# Redesigning a minibinder for an invasion associated locus B protein

The target was an invasion associated locus B family protein from Magnetovibrio.

Target sequence: MIRNLTPLSAGMALAVFLTFASPLPPAHAEALADNGAWQAIKELENGKPVCVMSAEPSKSEGNYTQRDTVLAIISHRVHEKRIGEVGIQIGYTFAAKSEAIATIDGKSEFKLFTQGGHAWAYDADADKALIAAMKAGTQMVVKGTSSRGTETTDTFSLSGFTATLNAINTACGVK

Starting binder: MSFFDDLEEDIDYLVEAPDRLFGIYKDLARRHGISVADVVDFLDRYLEGSSDGDVDPDVLEAVRRFRDRFADLMQ

The predicted pose of the binder on its target:
Amino acid sequence: MIRNLTPLSAGMALAVFLTFASPLPPAHAEALADNGAWQAIKELENGKPVCVMSAEPSKSEGNYTQRDTVLAIISHRVHEKRIGEVGIQIGYTFAAKSEAIATIDGKSEFKLFTQGGHAWAYDADADKALIAAMKAGTQMVVKGTSSRGTETTDTFSLSGFTATLNAINTACGVK
Amino acid sequence: MSFFDDLEEDIDYLVEAPDRLFGIYKDLARRHGISVADVVDFLDRYLEGSSDGDVDPDVLEAVRRFRDRFADLMQ
């Protein structure tokens, strides 16, 4: 006659004990969206939420032999009032004082200043204009020049851009 | 080392993109463990070294504003 021991609530107690079993590094982001070419996460930066969306290019052209990761990035750092910041991680070091050019659907051109391996819109109004063009567009073509003189052209699909932007706006409380 | 070398290279951009560069270099300093005080000290030394009139006054004013924004973070 056997007490069938049902370890009741062991799942909840075990989850608590596993959480305290070792100091875990706080090292992961919350997945927010994955729409078309675009994916989004929410992460912590000094204990404050940051929402980031990114895409890899659908096509990359240039006479290079090695290149680091290429991303188009939109971020929200609400606690710093930095909303909808557009950045391009180009995978090389830009030629000094060069500008990158982002073109939406072969029509709307946006000049981006370069710093190291990144290109940025010059201010928040330029960010807003570029994002508006991306919401209305189908592809973005980014042209840049490396510190070695290599010219590159990267094509980003804008499929899923608006849906992913809406996801990071919601997650970070941006209208 | 490369943080301050990059910042010195970007000084001229402070006229055109002051808010963007403040955000960029605040993020870089945090990422590389560079204190706000060290950034302010570098900019103060830049301003002192530029007092002989070699640098455009608009650039110097942009550097002063940039320095003051970093100094405000220490409060």
């Amino acid at each position: 006659m056997i007490r069938n021991l049902t370890p009741l609530s062991a799942g909840m107690a075990l989850a608590v004990f596993l959480t305290f079993a070792s100091p875990l590094p706080p090292a992961h982001a919350e997945a927010l969206a994955d729409n078309g070419a675009w994916q989004a996460i929410k992460e912590l930066e000094n204990g404050k939420p940051v929402c980031v969306m990114s895409a890899e290019p659908s096509k990359s052209e240039g006479n290079y032999t090695q290149r680091d990761t290429v991303l188009a990035i939109i971020s929200h750092r609400v606690h710093e009032k930095r909303i909808g910041e557009v950045g391009i991680q180009i995978g090389y070091t830009f030629a000094a004082k060069s500008e990158a050019i982002a073109t939406i659907d072969g029509k709307s051109e946006f000049k981006l200043f370069t710093q190291g391996g990144h290109a940025w819109a010059y201010d928040a109004d330029a960010d807003k204009a570029l994002i508006a063009a991306m919401k209305a567009g189908t592809q973005m073509v980014v042209k840049g020049t490396s510190s070695r003189g290599t010219e590159t052209t990267d094509t980003f699909s804008l499929s899923g851009f608006t849906a992913t932007l809406n996801a990071i706006n919601t997650a970070c409380g941006v209208k | 080392m490369s943080f301050f070398d990059d910042l010195e290279e970007d000084i001229d951009y402070l006229v055109e993109a002051p808010d963007r560069l403040f955000g960029i270099y605040k993020d870089l300093a945090r990422r590389h463990g560079i204190s706000v005080a060290d950034v302010v000290d570098f900019l103060d030394r830049y301003l002192e070294g530029s007092s002989d009139g070699d640098v455009d006054p608009d650039v110097l004013e942009a550097v002063r504003r940039f320095r003051d924004r970093f100094a405000d973070l220490m409060q």

All structures and effects on binding described here were predicted by computer, not measured in a laboratory.

1. The first variant was I24W/Y25T/R30N. In the starting binder, the initial baseline, Ile24 lay against target Phe113 and Trp120, Tyr25 hydrogen-bonded to target Gln115, and Arg30 formed a salt bridge with target Glu80. The variant ranked lower and was dropped. Its new tryptophan touched Trp120 but not Phe113, and the hydrogen bond and salt bridge disappeared. Any of these losses could have mattered.

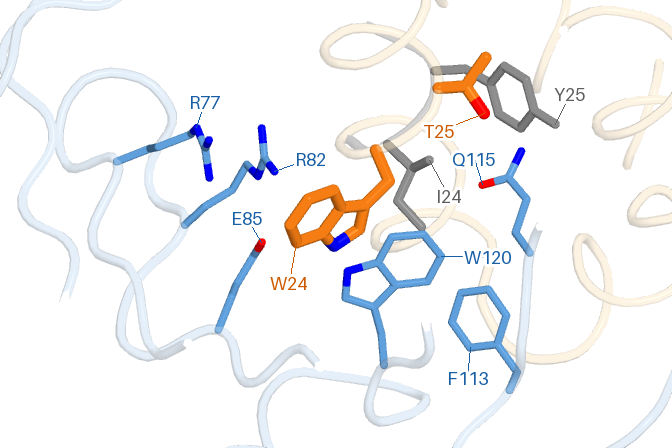
I24W and Y25T near target Phe113, Gln115 and Trp120, with old side chains gray, new ones orange and target residues blue. Only one of the repeated predictions is pictured each time, with dashes for its possible hydrogen bonds; the description keeps to bonds found in a majority of the models.

2. Y13N/E16K/L21M replaced binder Tyr13 and Leu21, which rested on target Phe113, and Glu16, which rested on target Tyr122. Predicted to be helpful, it became the baseline. Lys16 and Met21 kept those partners, while Asn13 only grazed the target. Lysine may have suited this acidic neighborhood better than glutamate, though no replacement was tested alone.

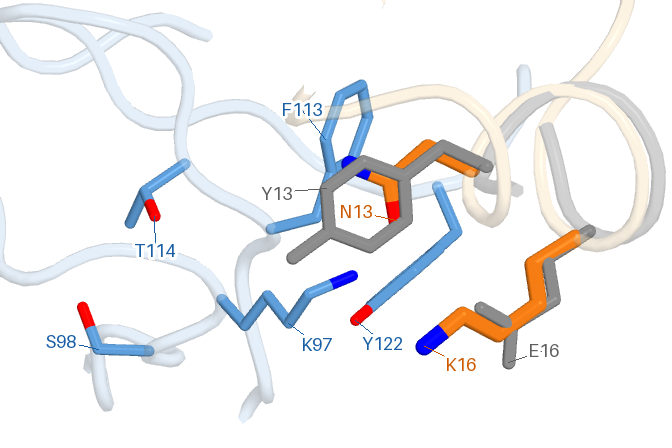
Y13N and E16K beside target Phe113, Thr114 and Tyr122.

3. Next came A17M/Y25F/K26Y. Binder Ala17 nestled against target Phe113 and Tyr122, Tyr25 touched target Gln115, and Lys26 paired with target Glu80. The variant ranked far lower. Met17 retained alanine's neighbors, but Phe25 had no lasting contact and Tyr26 could not form the salt bridge. Binder Lys16 also left Tyr122, perhaps crowded out by the methionine.

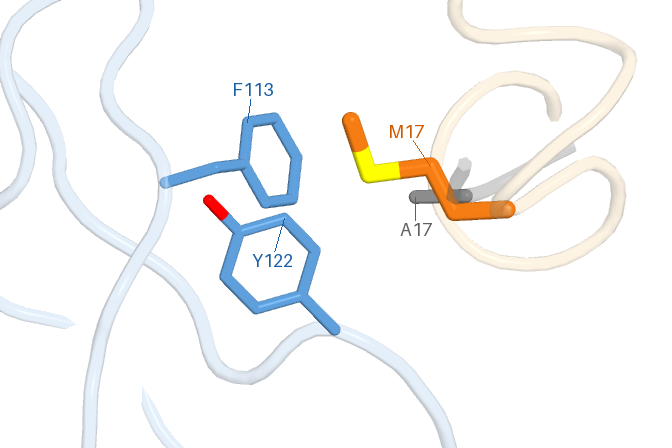
A17M with target Phe113 and Tyr122.

4. A17V/R20M/R30E changed the same alanine and two binder arginines. Arg20 lay across target Phe113 and Trp120, formed salt bridges with Glu85 and Asp127, and hydrogen-bonded to the Ala121 backbone; binder Arg30 now paired with target Glu45. The combination was expected to reduce affinity sharply. No reliable binding arrangement emerged, so contacts could not be assigned, but removing positive charges opposite acidic residues was a plausible cause.

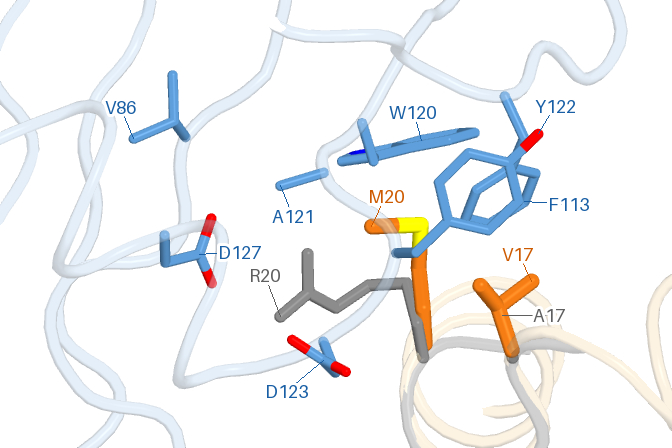
R20M and A17V overlaid on the baseline pose, near target Phe113, Trp120, Tyr122 and Asp127.

5. E9I replaced a glutamate in the binder's first helix that touched target Ala96 and hydrogen-bonded through its backbone to target Lys97. This variant ranked higher and was carried forward. Ile9 merely brushed target Gln115, but the binder shifted, and its Asn13 gained hydrogen bonds to Gln115 and the target's Thr114 backbone. The benefit probably came from that repositioning.

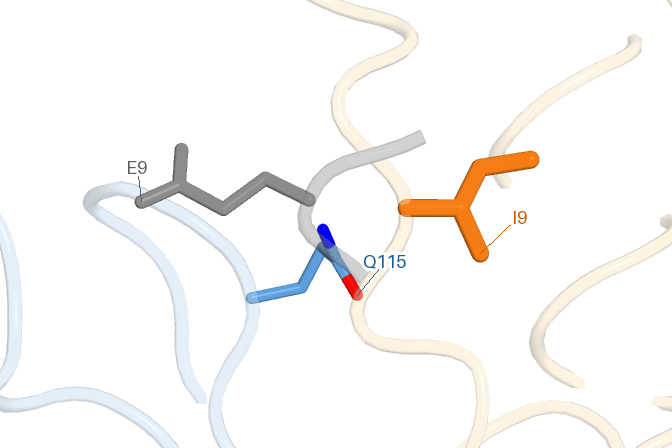
E9I near target Gln115, with the old binder overlaid on the new pose.

6. I9Y/K16A/R20N altered the lightly engaged Ile9, the lysine on target Tyr122, and the arginine bridging target Glu85 and Asp127. It was predicted to be very harmful. Tyr9 gained hydrogen bonds to the target backbone at Phe94 and Ala96, and Ala16 still touched Tyr122. Short, neutral Asn20 kept the bond to target Ala121 but lost the salt bridges, a likely contributor to the decline.

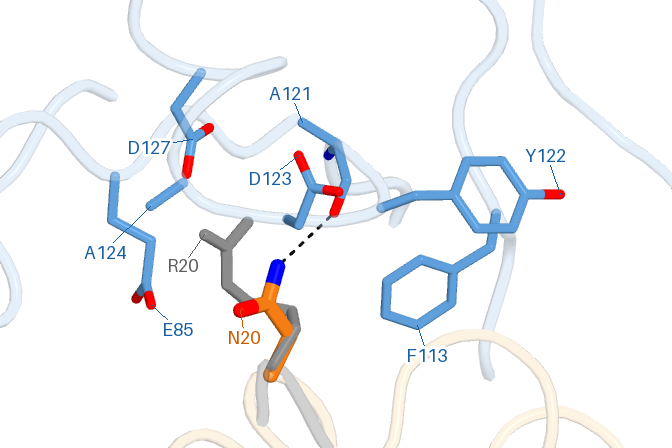
R20N among target Glu85, Phe113, Ala121 and Asp127.

7. I9S put a small polar side chain where binder Ile9 skimmed target Gln115. The variant ranked lower. Ser9 scarcely reached target Lys97, the pose moved, and binder Asn13 lost its hydrogen bonds. This again suggested that position 9 acted by influencing how the binder sat.

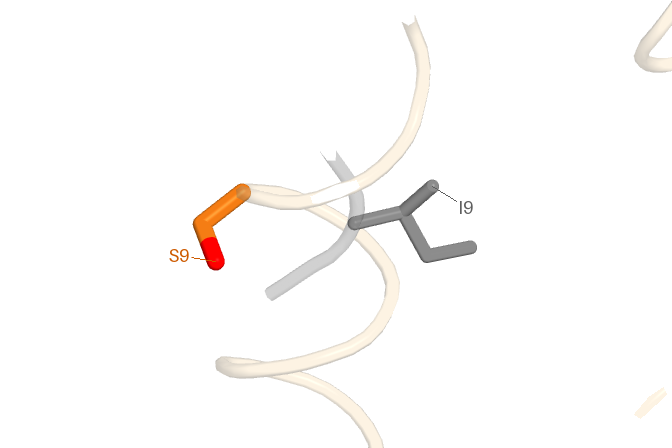
I9S, with the old binder overlaid on the new pose and no target residue near enough to draw.

8. N13F exchanged the binder asparagine that touched target Phe113 and hydrogen-bonded to Thr114 and Gln115. The replacement was expected to reduce affinity. In a shifted pose, Phe13 met target Phe113 and Tyr122, but the added aromatic contact apparently did not repay the lost hydrogen bonds.

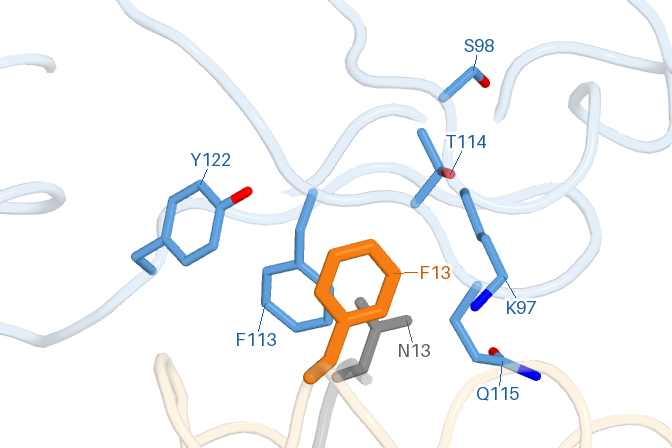
N13F beside target Phe113, Thr114, Gln115 and Tyr122.

9. D10Q/N13F/G23D combined that replacement with changes to binder Asp10, which formed a salt bridge with target Lys97, and Gly23, whose backbone bonded to target Arg82. The result ranked below the baseline. Asp23 gained a salt bridge to Arg82, and Gln10 bonded to the target backbone. However, Asp23 also approached the negatively charged target Glu85, and the salt bridges to Lys97 vanished along with asparagine's hydrogen bonds. These costs may have outweighed the gains.

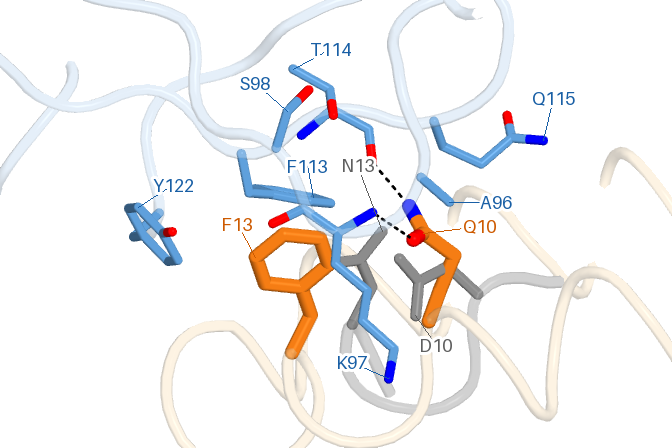
N13F and D10Q near target Lys97, Phe113, Thr114 and Tyr122.

10. D10Y/N13H/G23Y put rings at the same binder positions, whose baseline partners included target Lys97, Thr114 and Arg82, respectively. Predicted affinity fell steeply. The tyrosines found contacts, but His13 did not reproduce asparagine's hydrogen bonds, and binder Ala17 and Met21 came away from target Phe113. The extra bulk may have pushed the binder off this aromatic patch.

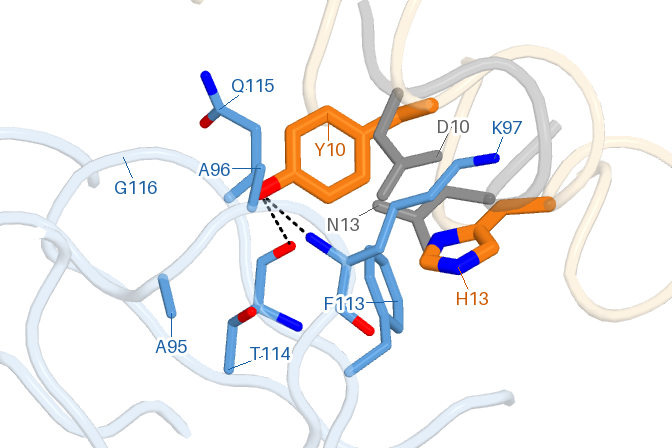
D10Y and N13H with target Lys97, Phe113, Thr114 and Gln115.

11. R20I changed only the binder arginine that crossed target Phe113 and Trp120 and paired with Glu85 and Asp127. It ranked far lower. Isoleucine still touched the rings in a shifted pose, but offered neither salt bridges nor a hydrogen bond to target Ala121. Nonpolar contact alone seemed insufficient here.

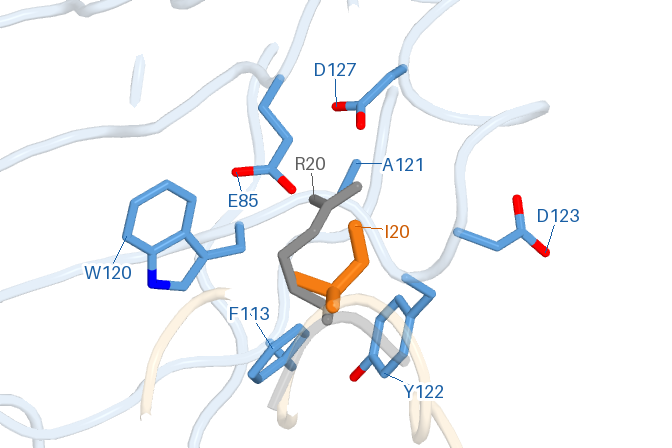
R20I among target Glu85, Phe113, Trp120 and Asp127.

12. D41A replaced an aspartate in the binder's fourth helix that had no persistent contact with the target. The variant was expected to enhance affinity and became the baseline. Ala41 made no lasting contact either, so the interface did not explain the gain.

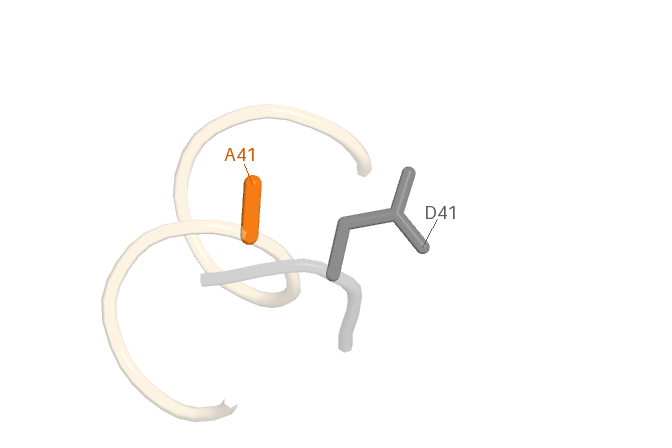
D41A, with no target residue close enough to show.

13. L7F enlarged a binder leucine that only grazed target Gln115. It was predicted to be harmful. Phe7 found no stable partner, and the pose shifted: binder Asp6 and Ile9 lost contacts while Glu8 and Asp10 gained others. The ring may have seated the first helix less favorably.

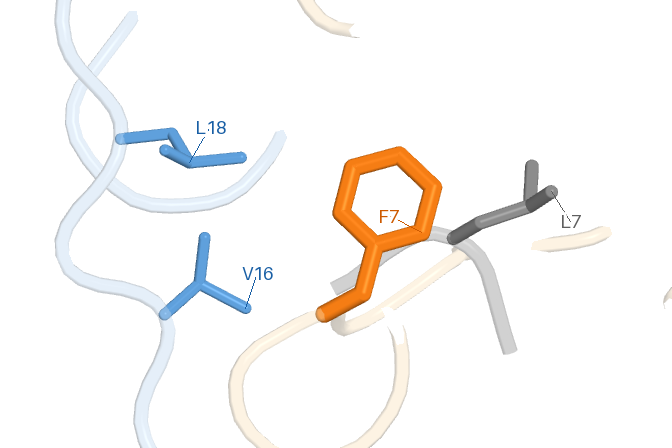
L7F near target Val16 and Leu18, with the old binder overlaid on the new pose.

14. M1S/R20K/D56A changed binder Met1 and Asp56, loop residues without steady partners, and Arg20, which bridged target Glu85 and Asp127. Ranking higher, it became the baseline. Lys20 kept the Asp127 salt bridge and the contacts with target Phe113 and Ala121, and added one with Asp123, while giving up Trp120 and the Glu85 salt bridge. The loop positions stayed unengaged. Lysine apparently preserved the essential chemistry, but the gain could not be assigned to one replacement.

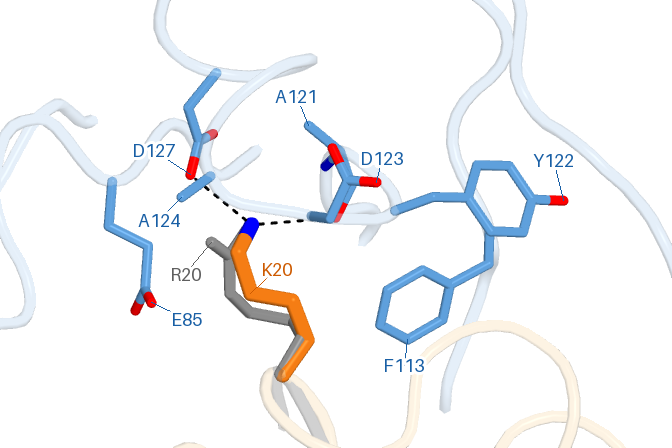
R20K among target Glu85, Phe113, Ala121, Asp123 and Asp127.

15. D6L/A17V/M21L replaced binder Asp6, whose backbone bonded to target Gln115, and Ala17 and Met21, both against target Phe113. A large reduction in affinity was predicted. The new residues kept those contacts, and Leu6 added target Gly116, yet binder Asn13 left Phe113 and Lys16 left target Tyr122. Branched valine may have wedged the surfaces apart, although its effect was not isolated.

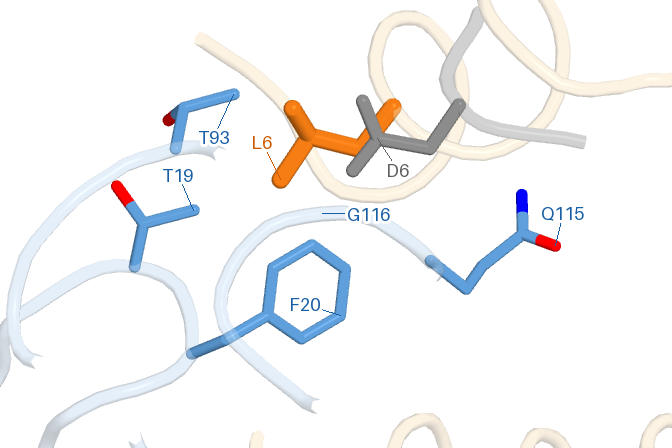
D6L near target Thr93, Gln115 and Gly116.

16. N13R lengthened the binder side chain that hydrogen-bonded to target Thr114 and Gln115. The variant ranked lower. Arg13 held on to target Phe113 and Thr114 but not Gln115, and binder Asp6, Ile9 and Asp10 also lost contacts. The compact amide of asparagine probably fitted this spot better.

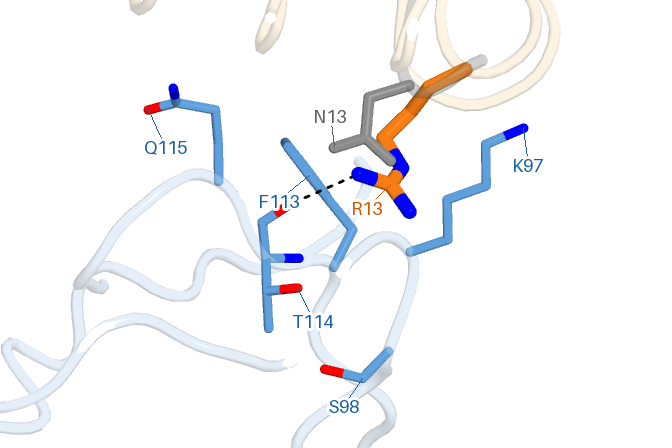
N13R beside target Phe113, Thr114 and Gln115.

The best design was variant 14, which ranked far higher than the start and carried M1S/E9I/Y13N/E16K/R20K/L21M/D41A/D56A.

Final binder: SSFFDDLEIDIDNLVKAPDKMFGIYKDLARRHGISVADVVAFLDRYLEGSSDGDVAPDVLEAVRRFRDRFADLMQ

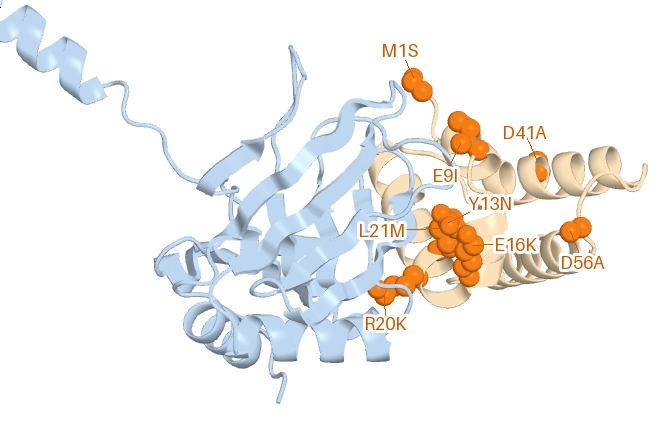
The final complex, with the target pale blue, the binder pale orange and side chains that differ from the start as orange spheres.

Overall, the predictions favored a binder that covered target Phe113, Trp120 and Tyr122 while satisfying the polar groups around them. Binder position 20 called for a long, positive side chain, lysine or arginine, that could cross Phe113 and reach target Asp127 and the Ala121 backbone. Position 13 did best with asparagine, bonded to target Thr114 and Gln115, and isoleucine at position 9 appeared to support that arrangement.

Binder Ala17, Met21 and Ile24 supplied nonpolar contact with Phe113, while Lys26, Asp27 and Arg30 met opposite charges on target Glu80, Arg82 and Glu45, respectively, though none was tested alone. The predictions argued against neutral residues at binder position 20, bulky ones at 13, serine at 9 and phenylalanine at 7. More tentatively, they favored keeping position 17 small, since every variant that enlarged it, always alongside other replacements, ranked far lower.